The target is a bacterial toxin of the RelE/ParE family, from a type II toxin-antitoxin system. The site is largely a helical surface, where Leu11, Tyr14 and Ile22 lie among Asn8, Arg12, Lys15, Lys16, Ser19, Asp23 and Asn26. Strands contribute Lys3, Glu5, Phe6, Arg75 and Arg77.

The target sequence is: MPKLEFTNAALRDYKKLASAMIDRINRSIDGLETNPLPPGHRKFTAEETLYRVRVGDYRIIYDYHDGSDTLTVTRIRHRREVYR

The binder is an antibody Fv, which starts as: VH: QVQLQQSGAEVMKPGASVKISCKGTGYTFTDYWMEWVKQRPGHGLERIGEILPYSGLTNYNEKFRGKATFTADKSSKTAYMQLSSLTSEDSAVYYCARNDPDLFAMDYWGQGTSVTVSS VL: DVLMTQTPLSLPVSLGDQASISCRSSQSVLDSEGENWLEWYLQKPGQSPKLLIYKASNRASGVPDRFSGSGSGTDFTLKISRVEAEDLGVYYCFQSDKAPDTFGGGTKLEIK

Backbone model:
């Protein structure tokens, strides 16, 4: 199981979450510790190591190398904010 | 109105553990990250890490991983930091501070808790 | 780690003088969205630190307008236009752009 890390940008995104979303985001993040490439994951960019998972109207964007001991959450963005 | 009240000074022997408390009143305790900061004379300020009381999610400066452990009790509106395996390097004043989610900065600080580790 | 270097270490002033404190970071604290994650704190004698400036240039609530922050990337300045007795203490800069978040070493403002 990889260790879960957050960039400062991701922590700021997390600090802005409405309370209704916090539990859902936490469950998805906990799931990534167990399975870094869950059903419904997608590569976020052409870069090999950036992925995303959907949680309602939000996206969790993370950096993960297959077999790595670290998973780094880089952003947690509302879908409207991802393409700004 | 916002107040962070920390537990009192501690004098400890090397190898012991200590648990410092920080009670937050005058705001919704669970909605704000609680930061922990170390101040040693001659070494300035060091940020230890933070906890979100709502979920228990923690984020540690790697230097303090294994040294510090954060917990929070929602019902008593109290955050805790435990320091383990105390050495003289742990003698310092320790602050809790609230991180405001609009400013992303430590806008209110506790009064500090002095920990002295001596044989 | 991002090293935060403050100059001077000690700044003696007369009341009413302008004071200027420098903070330089070993890496840029400007994020990809154009925000500088740089803060200034004042610790008065015998007190806990207090937030003065966030995001390099924004005054926190209740901070007098004689305090101003400026700079970007790696080079930041805190200015006090007219020093008052209650401004004495140690000023710290702090970056929260790159983990671990780090403080500068402090600048002591003292009256001549």
């Amino acid at each position: 199981m990889p260790k879960l890390e957050f960039t400062n940008a991701a922590l700021r995104d997390y600090k802005k979450l409405a309370s209704a979303m916090i539990d859902r985001i936490n469950r998805s993040i906990d799931g990534l510790e167990t399975n870094p490439l869950p059903p419904g994951h997608r590569k976020f960019t052409a870069e090999e190591t950036l992925y995303r998972v959907r949680v309602g109207d939000y996206r969790i964007i993370y950096d993960y190398h297959d077999g790595s001991d670290t998973l780094t959450v880089t952003r947690i963005r509302h879908r409207r904010e991802v393409y700004r | 109105q916002v107040q962070l009240q920390q537990s009192g000074a501690e004098v400890m022997k090397p190898g012991a553990s200590v648990k410092i408390s920080c009670k937050g009143t005058g705001y919704t305790f669970t909605d704000y990250w609680m930061e922990w900061v170390k101040q040693r004379p001659g070494h300035g300020l060091e940020r230890i890490g933070e906890i979100l009381p709502y979920s228990g999610l923690t984020n540690y400066n790697e230097k303090f991983r294994g040294k510090a452990t954060f917990t929070a009790d929602k019902s008593s509106k109290t955050a805790y930091m435990q320091l383990s395996s105390l050495t003289s390097e742990d003698s310092a004043v320790y602050y809790c501070a609230r991180n405001d989610p609009d400013l992303f900065a430590m806008d209110y600080w506790g009064q500090g808790t002095s920990v002295t580790v001596s044989s | 780690d991002v090293l935060m270097t403050q100059t001077p270490l000690s700044l003696p002033v007369s009341l009413g003088d302008q004071a200027s404190i420098s903070c330089r970071s070993s890496q840029s604290v400007l994020d990809s969205e154009g925000e500088n994650w740089l803060e200034w704190y004042l610790q008065k004698p015998g007190q806990s630190p207090k937030l003065l400036i966030y995001k390099a240039s924004n005054r926190a609530s209740g901070v007098p307008d004689r305090f101003s922050g400026s700079g970007s990337g790696t080079d930041f300045t805190l200015k006090i236009s007219r020093v008052e007795a209650e401004d004495l203490g140690v000023y710290y800069c702090f970056q929260s752009d790159k983990a671990p978040d780090t403080f500068g070493g402090g600048t002591k403002l003292e009256i001549k």

Residues are numbered sequentially along each chain, and antibody residues are marked heavy-chain or light-chain. All structures and outcomes here are computed predictions rather than measurements. Each mutant is compared with the working design, the best one so far.

What happens on changing light-chain lysine 98 to tyrosine in CDR-L3? The mutant scores far below the working design, which stays the starting antibody. The lysine only grazes target Asn8, and with tyrosine no reliable complex is predicted. A stiff ring may fit this loop poorly, but so faint a contact does not explain the loss.

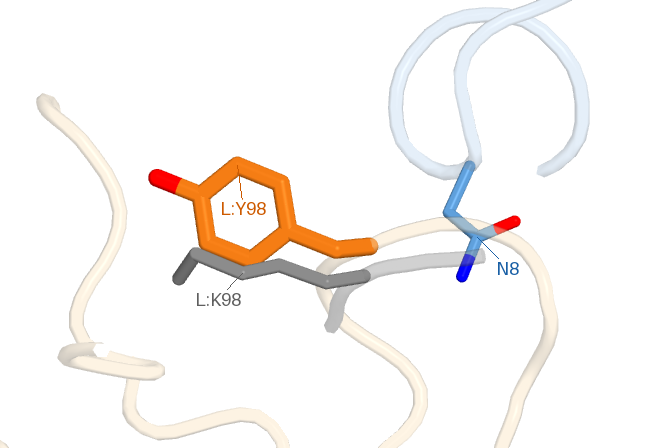
Light-chain lysine 98 to tyrosine beside target Asn8, with the old side chain gray, the new one orange and target residues blue. Throughout, dashed lines are the polar contacts of just the one model drawn; the description keeps to bonds found in a majority of the models.

How does heavy-chain asparagine 99 to aspartate, in CDR-H3, fare? It ranks lower and is dropped. The asparagine lightly touches target Lys15, while the mutant's placement is uncertain. An acid might seem to suit a lysine, but heavy-chain Glu35 and Glu50 already pair with this one, and a third negative charge may repel them.

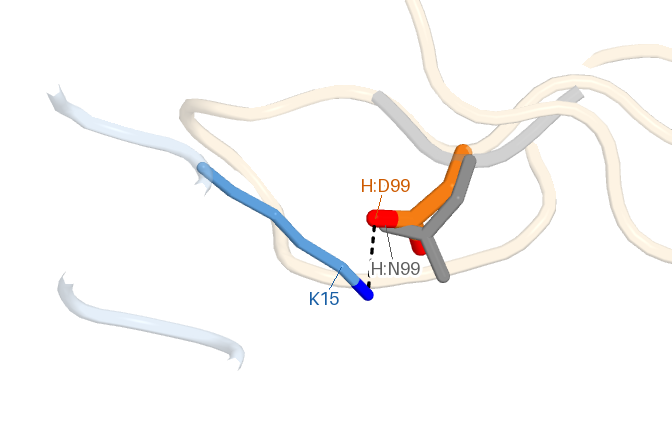
Heavy-chain asparagine 99 to aspartate, with target Lys15.

What follows from heavy-chain serine 55 to glutamine in CDR-H2? It is expected to reduce affinity greatly, so serine stays. The serine just brushes target Tyr14 and Asn26, and the mutant has no dependable binding mode. Both side chains are polar, which suggests that glutamine's extra length is the difficulty.

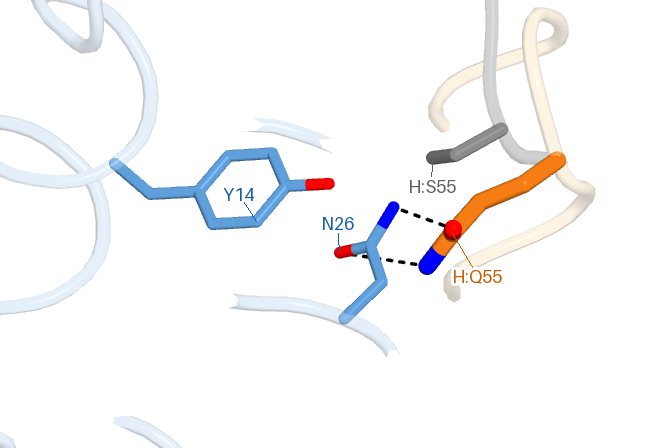
Heavy-chain serine 55 to glutamine, with target Tyr14 and Asn26.

What is the effect of heavy-chain phenylalanine 104 to glycine in CDR-H3? The mutant scores below the working design and is set aside. The ring rests against target Arg12, Lys15 and Lys16, whose long side chains offer both hydrocarbon surface and positive charge that suit an aromatic partner. Glycine offers nothing in its place, which may be why the predicted complex becomes uncertain.

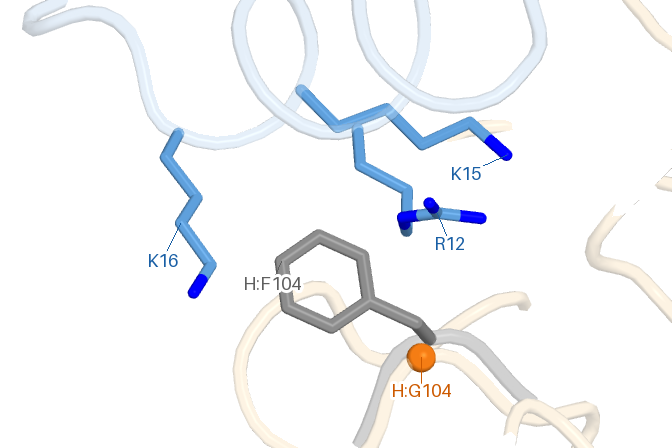
Heavy-chain phenylalanine 104 to glycine, with target Arg12, Lys15 and Lys16.

How does heavy-chain tryptophan 33 to tyrosine, in CDR-H1, compare? It ranks lower, and tryptophan remains. The tryptophan lies against target Leu11, Tyr14 and Lys15, whereas the tyrosine mutant cannot be placed with confidence. Tyrosine is still aromatic, but its hydroxyl may be costly to bury in this largely nonpolar spot.

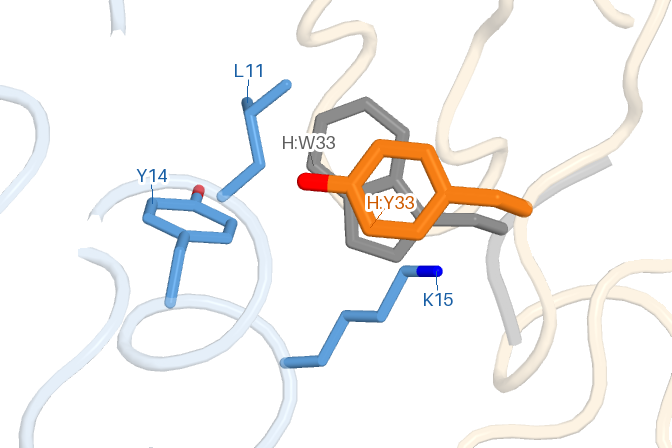
Heavy-chain tryptophan 33 to tyrosine, with target Leu11, Tyr14 and Lys15.

What comes of light-chain glutamate 33 to tryptophan in CDR-L1? A large reduction in affinity is predicted, and the substitution is discarded. The glutamate forms salt bridges with target Arg75 and Arg77, and no clear arrangement emerges without it. Tryptophan can stack on arginine, but here that seems a poor replacement for an opposite charge.

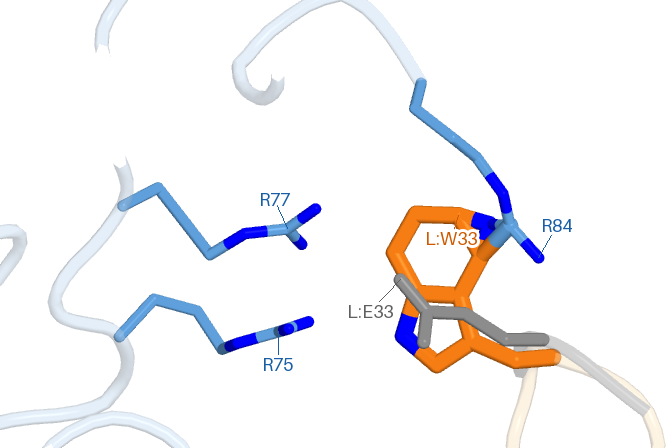
Light-chain glutamate 33 to tryptophan, with target Arg75, Arg77 and Arg84.

Where does light-chain aspartate 97 to leucine, in CDR-L3, rank? It ranks much lower and is not kept. The aspartate makes only glancing contact with target Asn8 and Arg12, yet the mutant lacks a trustworthy predicted interface. A bulkier, hydrophobic side chain may sit badly at this polar edge.

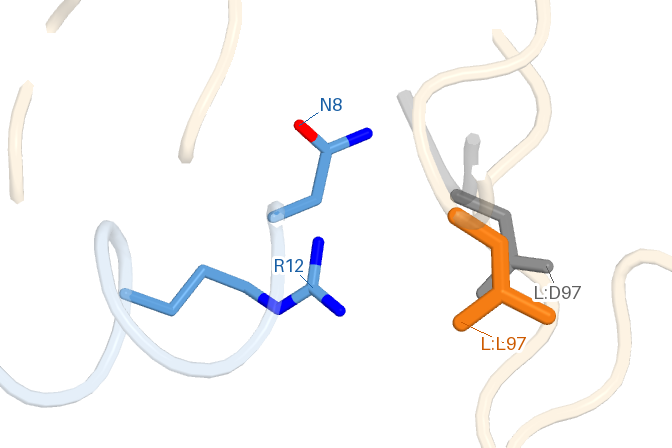
Light-chain aspartate 97 to leucine, with target Asn8 and Arg12.

What does heavy-chain glutamate 50 to aspartate do in CDR-H2? It scores far below the working design, so glutamate stays. The glutamate makes a salt bridge with target Lys15, while the mutant's position on the target is unresolved. Aspartate has the same charge but is one carbon shorter, so reach probably matters.

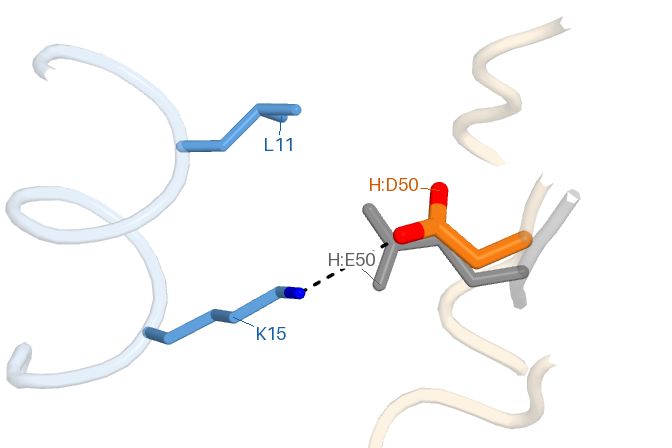
Heavy-chain glutamate 50 to aspartate, with target Leu11 and Lys15.

What about heavy-chain asparagine 59 to tyrosine, also in CDR-H2? This is expected to reduce affinity sharply and is left behind. The asparagine sits against target Leu11, and tyrosine gives no convincing complex. A ring could in principle cover more of the leucine, but there may be no room for one.

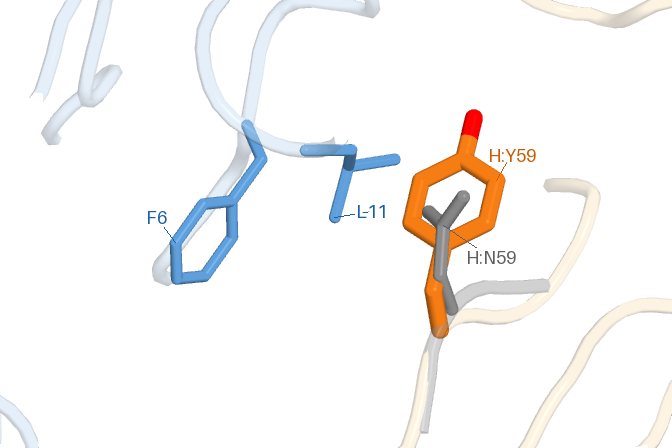
Heavy-chain asparagine 59 to tyrosine, with target Phe6 and Leu11.

How does heavy-chain leucine 57 to valine, in the same loop, turn out? The mutant ranks lower, and leucine is retained. The leucine nestles against target Phe6 and Tyr14, while the mutant's contacts cannot be reliably assigned. Valine is also hydrophobic but shorter, and may fail to reach the two rings.

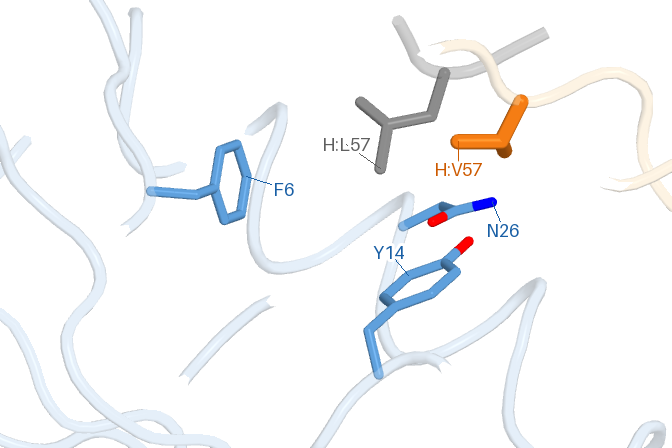
Heavy-chain leucine 57 to valine, with target Phe6, Tyr14 and Asn26.

What results from light-chain serine 96 to proline in CDR-L3? It scores far below the working design and goes no further. The serine's backbone hydrogen-bonds with target Asn8 and Arg12, and with proline the fit is left in doubt. Proline restricts backbone angles and has no amide hydrogen, so it may distort the geometry these bonds need.

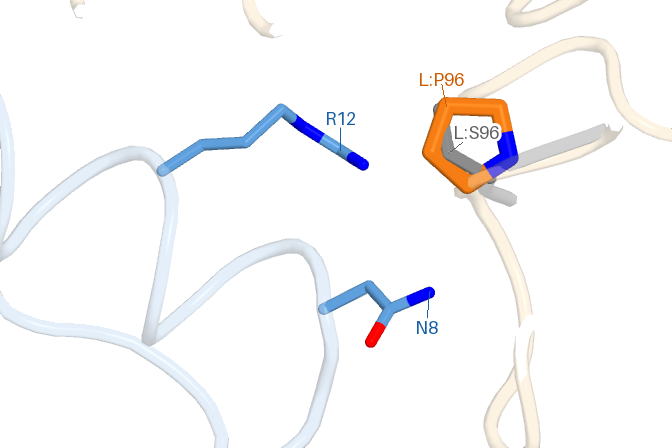
Light-chain serine 96 to proline, with target Asn8 and Arg12.

What is the outcome of heavy-chain phenylalanine in place of tryptophan, that is, tryptophan 33 to phenylalanine in CDR-H1? It is expected to enhance affinity, and the mutant becomes the working design. The smaller ring gives up tryptophan's contact with target Leu11 but still lies against Tyr14 and Lys15. Since tyrosine ranks below tryptophan and differs from phenylalanine only by a hydroxyl, the position seems to prefer a ring that is both compact and nonpolar.

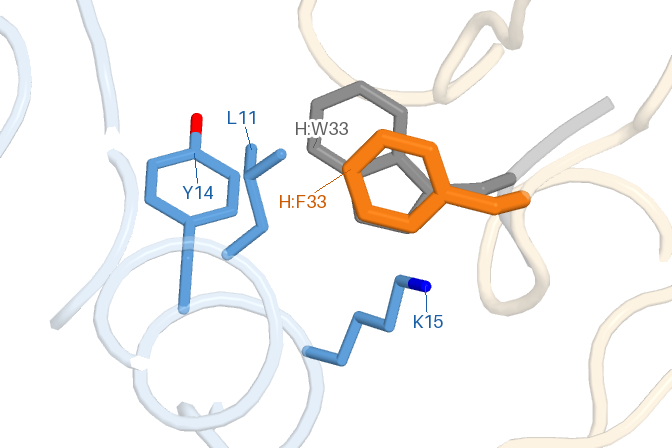
Heavy-chain tryptophan 33 to phenylalanine, with target Leu11, Tyr14 and Lys15.

How does light-chain aspartate 97 to serine, in CDR-L3, perform? It scores about level with the working design, so aspartate stays. Serine keeps the faint contact with target Asn8 and loses the one with Arg12. Taken with the leucine mutant, this suggests that being small and polar matters more here than being charged.

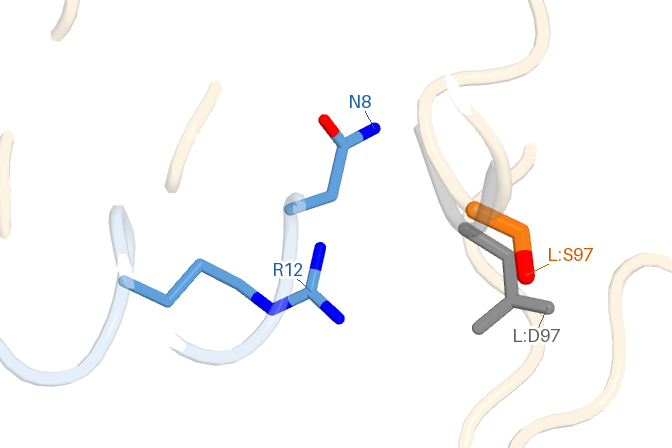
Light-chain aspartate 97 to serine, with target Asn8 and Arg12.

What happens with light-chain aspartate 101 to serine, further along that loop? The mutant ranks higher and is the new working design, carrying heavy-chain Phe33 with it. Both aspartate and serine hydrogen-bond to target Asn8, so the contacts alone do not explain the gain. A neutral hydroxyl may make the bond at a lower cost in shedding water than a carboxylate does.

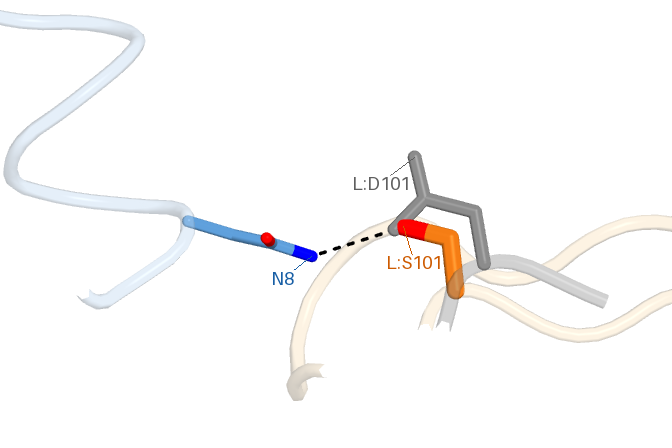
Light-chain aspartate 101 to serine, with target Asn8.

Where does heavy-chain phenylalanine 104 to proline, in CDR-H3, land? It scores far below the working design, and phenylalanine is kept. The ring that covers target Arg12, Lys15 and Lys16 is gone, and no well-defined complex is predicted. As with glycine, lost packing is a likely cause, and proline may also bend the loop unfavorably.

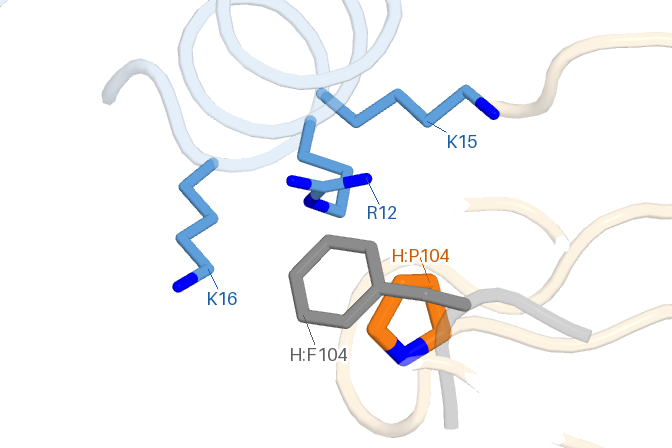
Heavy-chain phenylalanine 104 to proline, with target Arg12, Lys15 and Lys16.

What is the effect of heavy-chain leucine 52 to serine in CDR-H2? It is expected to enhance affinity and joins the working design. The leucine presses against target Tyr14, whereas serine has no consistent contact with the target. Losing a contact does not itself explain a gain, but the smaller side chain may let its neighbors settle closer.

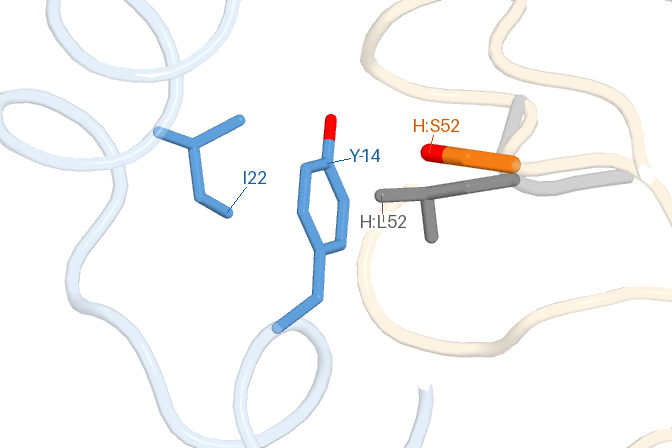
Heavy-chain leucine 52 to serine, with target Tyr14 and Ile22.

The best design overall combines heavy-chain tryptophan 33 to phenylalanine, light-chain aspartate 101 to serine and heavy-chain leucine 52 to serine. It ranks far higher than the starting antibody, and its interface is predicted with confidence.

Its sequence is: VH: QVQLQQSGAEVMKPGASVKISCKGTGYTFTDYFMEWVKQRPGHGLERIGEISPYSGLTNYNEKFRGKATFTADKSSKTAYMQLSSLTSEDSAVYYCARNDPDLFAMDYWGQGTSVTVSS VL: DVLMTQTPLSLPVSLGDQASISCRSSQSVLDSEGENWLEWYLQKPGQSPKLLIYKASNRASGVPDRFSGSGSGTDFTLKISRVEAEDLGVYYCFQSDKAPSTFGGGTKLEIK

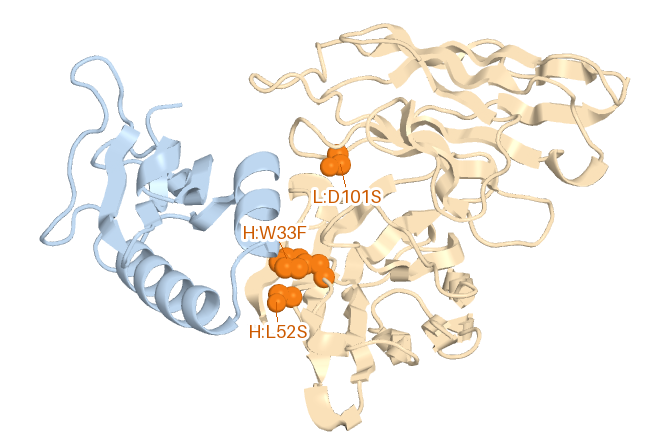
The final complex, with the target pale blue, the antibody pale orange and the side chains that differ from the start as orange spheres.

The predictions favor surrounding target Lys15 with a full-length acid at heavy-chain Glu50, a neutral hydrogen-bonding partner at heavy-chain Asn99, and nonpolar rings at heavy-chain Phe33 and Phe104. Those rings also cover target Tyr14, Arg12 and Lys16. Target Phe6 and Tyr14 suit the reach of heavy-chain Leu57, with compact polar residues nearby: heavy-chain Ser52, Ser55, which hydrogen-bonds to Tyr14 in the final model, and Asn59, which meets Leu11.

On the light-chain side, the predictions favor an acid at Glu33 facing target Arg77, and hydrogen bonds to target Asn8 from light-chain Ser101 and the backbone of light-chain Ser96. Heavy-chain Tyr54 against target Ser19, Ile22 and Asp23, light-chain Trp37 against target Arg12, and heavy-chain Glu62 paired with target Lys3 also contribute contacts, though none of them is varied.

The predictions disfavor added bulk at heavy-chain 55 and 59 or light-chain 97 and 98, shorter side chains at heavy-chain 50 and 57, tyrosine at heavy-chain 33, and an acid at heavy-chain 99. They also weigh against proline at light-chain 96 and against giving up the ring at heavy-chain 104 or the charge at light-chain 33.